# Nanobody edits along a helix and strand of an Arthrobacter ABM protein

An arginine on a loop stood out at the site studied here, on an ABM domain-containing protein from Arthrobacter. The rest of the site consisted mostly of a strand, a helix and the stretch leading into that helix. All structures and changes in binding described here came from computation, and none was measured.

Target sequence: MRSSCWSDVPLPRKKPKLILEHATLTIRPDGHEAFLAAFPQIRAHLVASRGCRSVDLYPSVDREDVYLLRVAWDTLEDHTEVFPGSEHGRAVLAELQDHVQSLDIVHFGGVPVSTSA

Starting nanobody (VHH): EVQLVESGGGVVQPGGSLRLSCAASGFTLGYYDMYWYRQAAGIERELIASIRPNGRTLYVDSVKGRFTISRDNSENTMYLQMNSLRAEDTGLYYCAKANPFGSFNFDKLDGNPDVWGQGTLVTVSS

This is the structural model for those sequences.
Amino acid sequence: MRSSCWSDVPLPRKKPKLILEHATLTIRPDGHEAFLAAFPQIRAHLVASRGCRSVDLYPSVDREDVYLLRVAWDTLEDHTEVFPGSEHGRAVLAELQDHVQSLDIVHFGGVPVSTSA
Amino acid sequence: EVQLVESGGGVVQPGGSLRLSCAASGFTLGYYDMYWYRQAAGIERELIASIRPNGRTLYVDSVKGRFTISRDNSENTMYLQMNSLRAEDTGLYYCAKANPFGSFNFDKLDGNPDVWGQGTLVTVSS
């Protein structure tokens, strides 16, 4: 029977490029418990933001006052242009400035160099 | 196109006042940290004031109490009110828009600009 045409599925879909935001957060002195208590609200705003795919927070193993906030975005513009002007972006800024002394943001492409070869 | 245009510069006597304006187009000014810089002849641009989206302002010590940064979101315009002007305030004044990435300190006057205006000249002379 030659009715098994299912193996002739159309061309694979074009994957959108992923952008990884790496935000290194330096927490205010004695502010870690308050920051961690506030983070679920920060995360909720990020997850609700246009183009946000994932939100992860990692403590630094070298610096007790430092966390990595890693956010995956559909496009760079979703983070750098849309998010700051949104209700969610304003809410995240308001929460961060209460708990975070400083941050450093770098964006990366989401395709690992080793897997693109 | 993202643009910033300063205006309001001029010649003023010591002790006088000027109000500078920075009109923004191509973006919503109130969504970003915004800055005023000045540059005297022969030196690097100096960051003198900033205003955050939430309205918090920060100033360099040399202008505290004399200069006031503000904005009008309905006009997409930022202002610098300069009072008690001194000869050392003479220079080109620039507005600038924050870069949305890189380093940022919530407590320090610490600029991270990516767009600049062309500058407006302030001359304080007797």

Residues are numbered sequentially along each chain, without an antibody numbering scheme. At the start, the binder's CDR3 ran beside the target strand, with G102, F104 and F106 making backbone hydrogen bonds to target I105, L103 and Q101. Binder D107 formed a salt bridge with the arginine, target R28. CDR2 met the target helix at L93 and Q97, and CDR1 lay against target G85.

## CDR1 and the strand pairing

The candidate carrying Y32R in CDR1 ranked higher than the start and became the running best. The tyrosine had only grazed target T80 and E81. Arginine formed a salt bridge with E81 and a hydrogen bond to the T80 backbone, so its reach and positive charge probably suited this acidic spot.

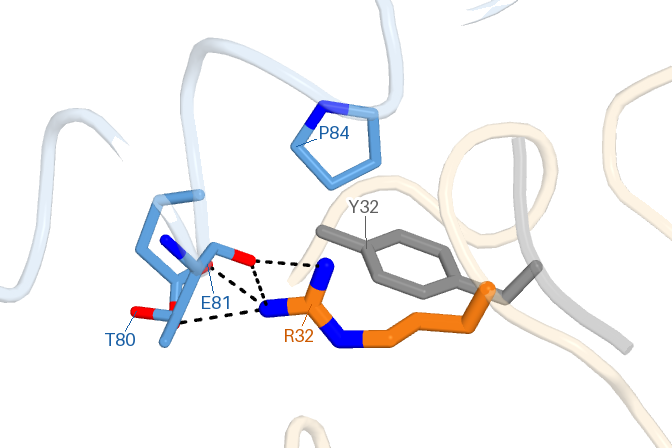
Y32R beside target T80, E81 and P84, with the old side chain in gray, the new one in orange and target residues in blue. These views use one predicted model apiece and draw its polar contacts as dashes; the description keeps to bonds found in a majority of the models.

F104G in CDR3 made predicted affinity far lower and was discarded. Glycine kept the backbone hydrogen bond with target L103 but lost the ring's packing there. The pose shifted: CDR1 gained contacts with target P84 and R90, while CDR3 lost backbone hydrogen bonds to target D104 and I105. In this setting, the side chain may have steadied the pairing.

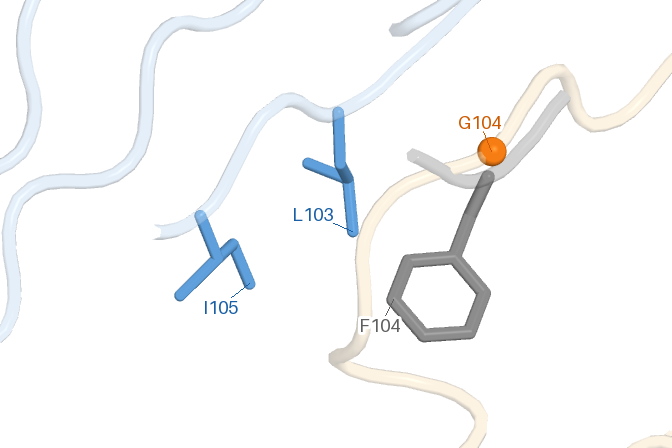
F104G with target L103 and I105.

Together, R56Q in CDR2 and F101T in CDR3 left the ranking about the same, and neither was kept. Binder Q56 largely withdrew from target Q97, where the arginine had rested, and position 101 exchanged contact with target I105 for target H107. Both edits could have been neutral, or their effects could have cancelled.

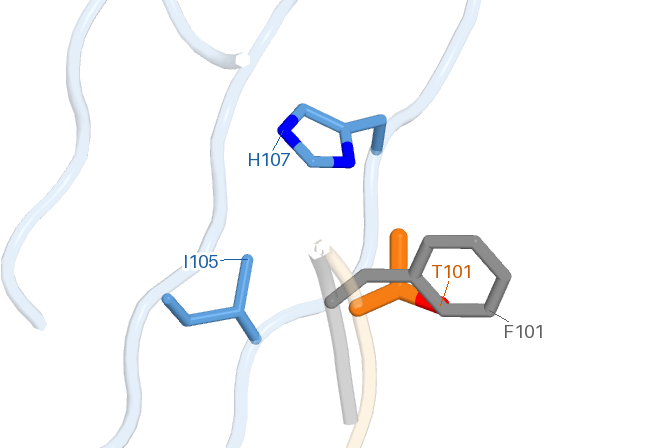
F101T with target I105 and H107.

The F104Y candidate ranked lower than the running best. Like phenylalanine, tyrosine lay against target L103 and bonded to its backbone. The contacts did not explain the cost of the added hydroxyl.

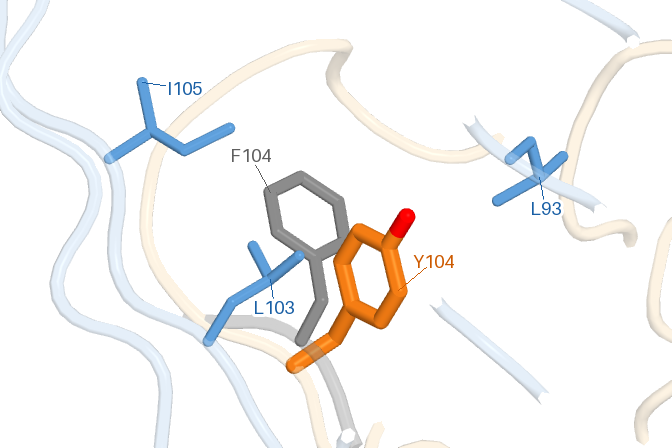
F104Y among target L93, L103 and I105.

With Y31N in CDR1, predicted affinity was higher, and the edit was carried forward. Tyrosine had leaned on target P84 and G85. The smaller asparagine stayed against G85 and added a hydrogen bond to the backbone of target E81. That bond may have outweighed two apparent drawbacks: binder P53 left target L93, and binder R71 came near the like-charged target R90.

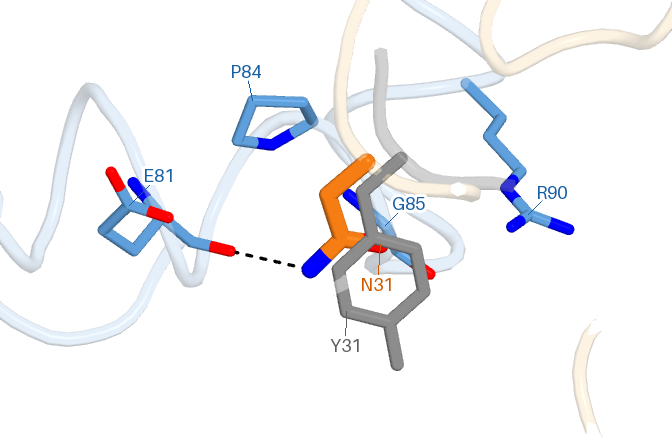
Y31N with target E81, P84, G85 and R90.

## The loop arginine and the helix face

D107N in CDR3 ranked far lower and was dropped. Aspartate had formed the salt bridge with target R28, and with asparagine the complex could not be modelled reliably. Since the two side chains are nearly the same size, loss of the negative charge was the likely cause.

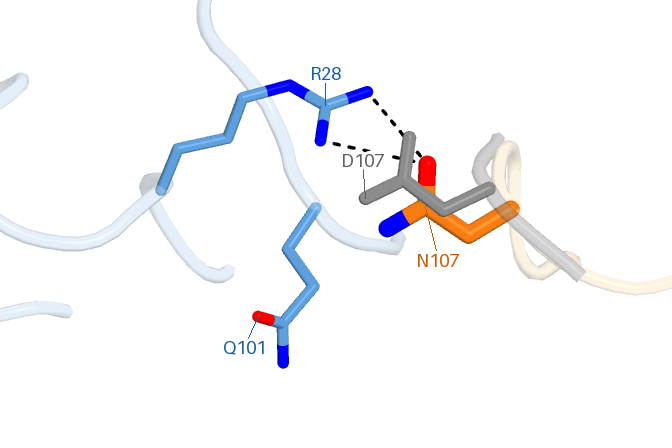
D107N with target R28 and Q101.

P53V in CDR2 ranked higher and joined the running best. Proline had touched target P84, whereas valine sat on the helix at target L93 and A94, with its backbone hydrogen-bonded to Q97. A branched, nonpolar side chain plausibly suited that hydrophobic surface. CDR1 rearranged too, giving up bonds to the backbones of target T80 and E81 for contacts with P84 and R90.

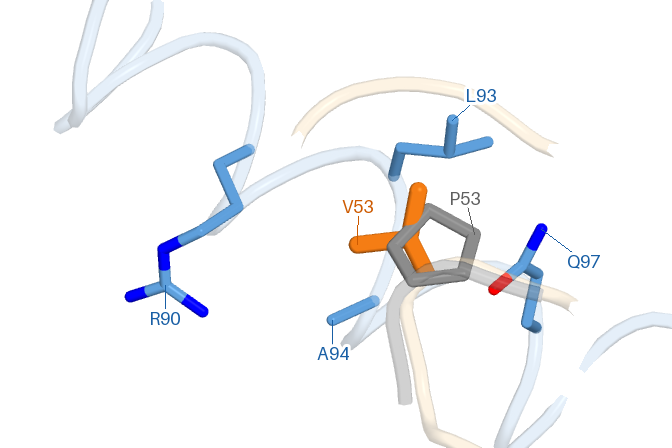
P53V with target R90, L93, A94 and Q97, the old binder laid onto the new pose.

The pair R32Y and R52H gave higher predicted affinity, and both edits were kept. By then binder R32 had no salt bridge and simply rested on target P84, as the restored tyrosine did. In CDR2, histidine preserved the contact with target Q97 while removing a positive charge from near target R28. Relief of that repulsion was a reasonable explanation, although the two edits were not tested apart.

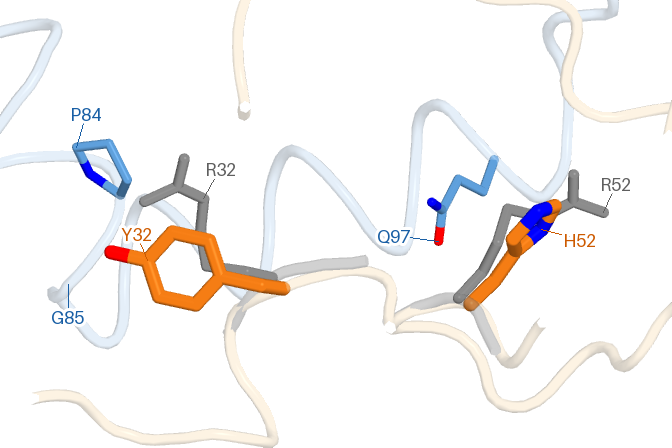
R32Y and R52H with target P84, G85 and Q97.

## CDR3 and CDR2 between strand and helix

Predicted affinity was lower with G102T, so the running best kept its glycine. The backbone hydrogen bond to target I105 disappeared, and threonine merely brushed target L103. Neighbouring binder F101 also lost contact with I105. Glycine's backbone freedom may have helped this arrangement of the loop follow the strand.

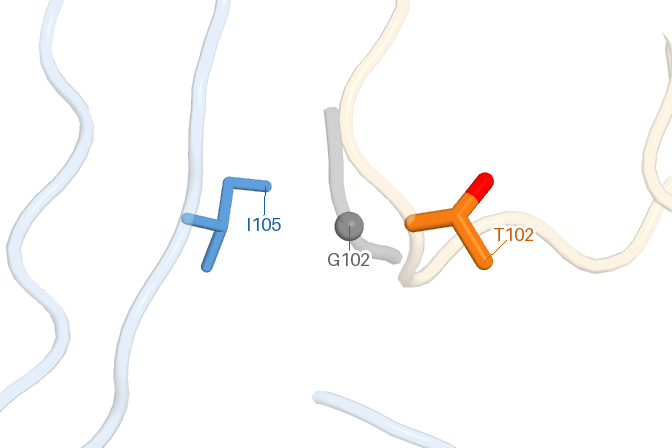
G102T beside target I105.

The N54K candidate ranked far lower and was set aside. Asparagine had fitted against target A94 and Q97, hydrogen-bonding to Q97 through its backbone and also to D98. Lysine yielded no dependable pose. A positive charge might seem a good match for D98, but the long side chain perhaps could not fit where the compact amide had.

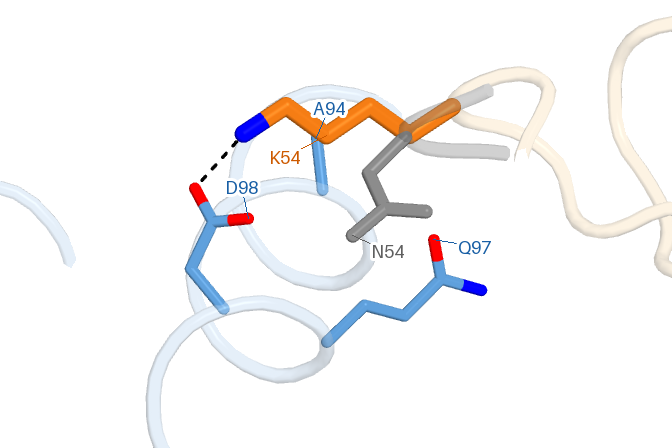
N54K with target A94, Q97 and D98.

F106L ranked lower and was not retained. Phenylalanine had spanned target Q97, V100 and L103, from helix to strand. Leucine kept the backbone bond to target Q101, but its side chain reached only Q97, suggesting that it was too small to fill this hydrophobic space.

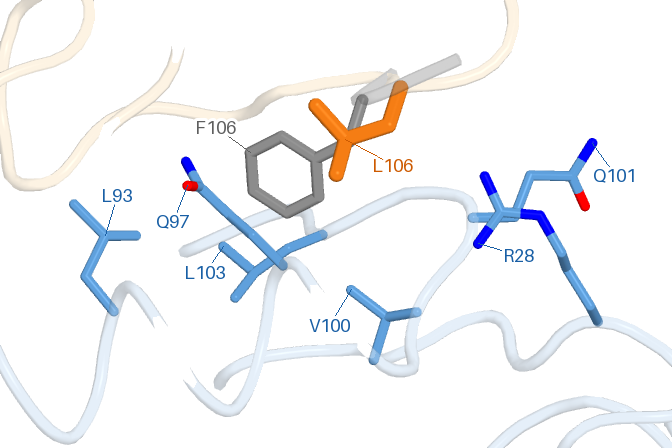
F106L among target R28, L93, Q97, V100, Q101 and L103.

## The three loops across the site

Combining N31I with F104E made predicted affinity far lower, and both were discarded. The binder took a different pose. Binder N31 had hydrogen-bonded to target P84, G85 and R90, whereas isoleucine lay over L96, Q97, S102 and L103. Binder E104 lost L103 and found no stable partner. Removing CDR1's polar bonds or placing a charge beside a leucine could each have contributed.

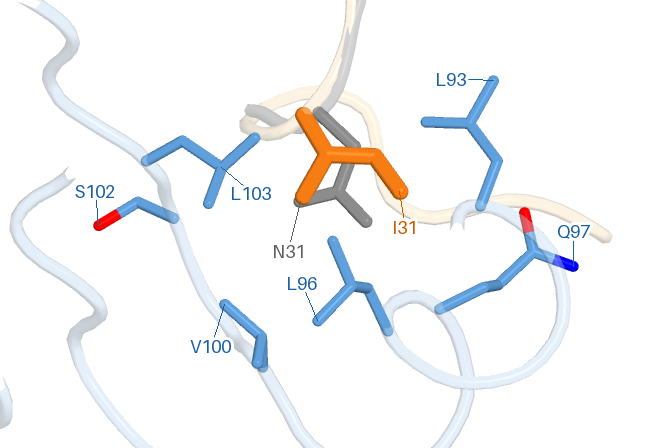
N31I with target L96, Q97, S102 and L103, the old binder laid onto the new pose.

A candidate with H52E and F101H ranked far lower, leaving the running best unchanged. Position 52 still touched target Q97. Binder F101 had covered target H79, T80, P84, I105 and H107, of which the more polar histidine retained only T80. That lost packing was the most visible change, but a cost from the glutamate could not be excluded.

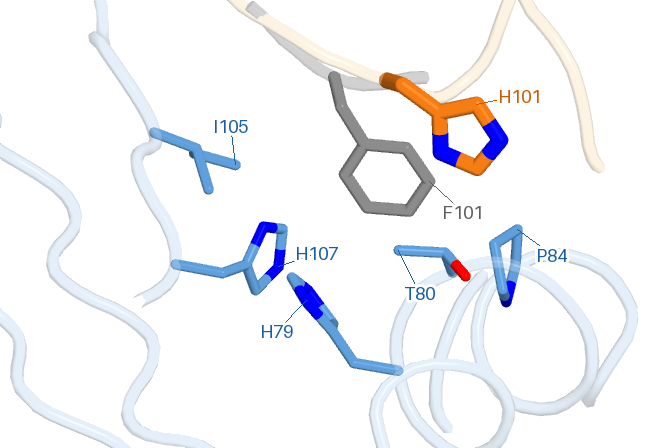
F101H with target H79, T80, P84, I105 and H107.

F104Q left predicted affinity essentially unchanged and was not adopted. Glutamine preserved both the backbone bond and the side-chain contact with target L103. An aromatic ring was apparently unnecessary here, perhaps because glutamine's methylene groups could rest on the leucine instead.

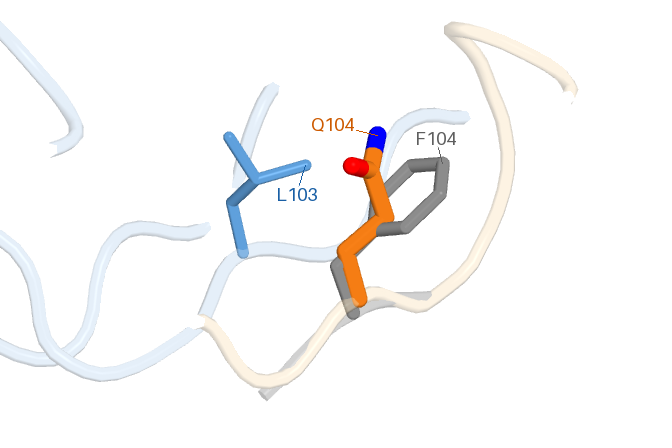
F104Q beside target L103.

F101W ranked about level with the running best, which kept phenylalanine. Tryptophan held on to target T80, I105 and H107 but no longer touched H79 or P84. The larger ring brought no evident advantage.

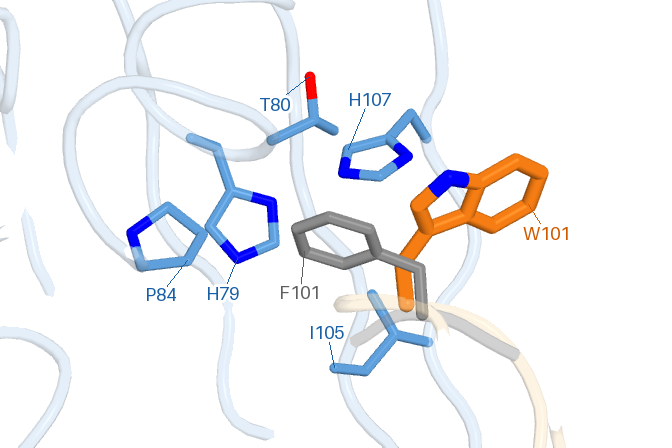
F101W with target H79, T80, P84, I105 and H107.

With D107H, predicted affinity was far lower, and aspartate stayed. The binder's histidine hydrogen-bonded to target R28 and lay against both R28 and Q101, but the salt bridge was gone. Taken with D107N, this suggested that a largely neutral hydrogen-bonding group could not replace a negative charge opposite the arginine.

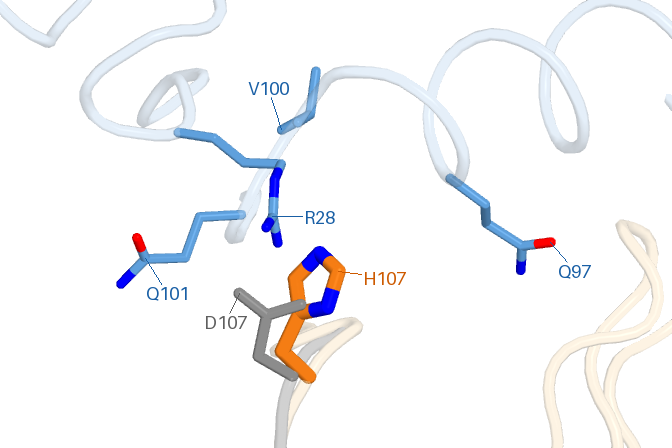
D107H with target R28, Q97, V100 and Q101.

The candidate combining N31Y, G102T and F104G ranked higher and became the running best. Tyrosine replaced the asparagine's hydrogen bonds with packing against target G85, S86 and R90. Binder T102 lost the backbone bond to target I105, and G104 kept only its backbone bond to target L103. Meanwhile the unedited binder F101 moved from target H79, T80 and I105 onto F83, G89 and L93.

G102T and F104G had each ranked lower alone, and tyrosine had earlier ranked below asparagine at position 31. Together the edits may have reshaped CDR3 so that F101 reached a more hydrophobic seat, but no single one could be credited.

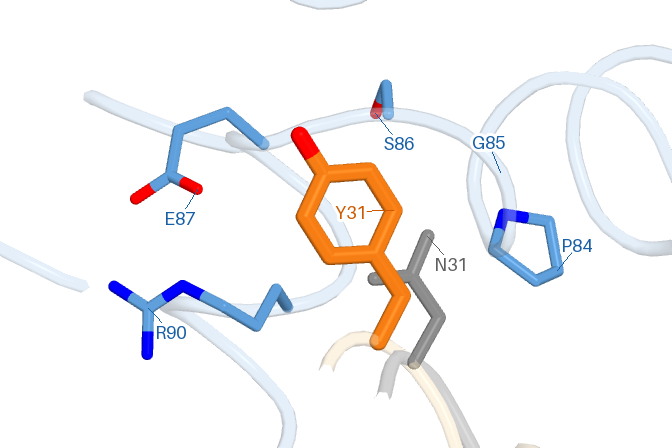
N31Y with target P84, G85, S86, E87 and R90.

Y32F made no appreciable difference to the ranking and was not carried forward. Both rings rested on target P84, so the tyrosine hydroxyl seemed to contribute little.

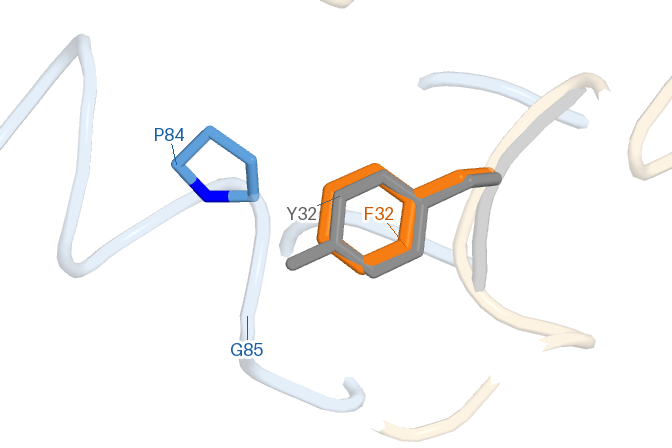
Y32F beside target P84 and G85.

## The whole interface

The best design overall was the candidate that introduced N31Y, G102T and F104G, and its predicted affinity was far higher than that of the start. It differed from the start by R52H, P53V, G102T and F104G, since positions 31 and 32 had both returned to tyrosine. Its interface was modelled with confidence.

Best design: EVQLVESGGGVVQPGGSLRLSCAASGFTLGYYDMYWYRQAAGIERELIASIHVNGRTLYVDSVKGRFTISRDNSENTMYLQMNSLRAEDTGLYYCAKANPFTSGNFDKLDGNPDVWGQGTLVTVSS

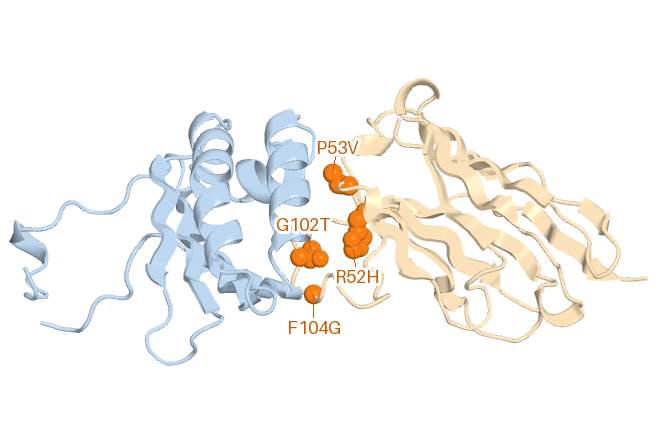
The whole final complex, with the target in pale blue, the binder in pale orange and side chains that differ from the start as orange spheres.

The predictions favored a binder whose CDR3 paired with the backbone of target Q101 and L103 and placed a negative charge, D107, opposite target R28. They also favored a large hydrophobic ring at binder 106, between helix and strand. In CDR2, the preferred residues were a branched nonpolar V53 on target L93 and A94, and a compact polar N54 by Q97 and D98. Histidine was favored at binder 52, though only ever tested alongside another edit.

Other binder positions depended on context. In the best design, aromatic rings at 31 and 32 covered the target loop around P84 and G85, and F101 lay against target F83 and L93. Threonine at 102 and glycine at 104 were favored only together, with Y31. The predictions argued against making either of those CDR3 edits alone, and against neutralizing binder 107, putting lysine at 54 or shrinking 106 to leucine. More tentatively, they favored keeping the positive charge of an arginine at 52 away from target R28.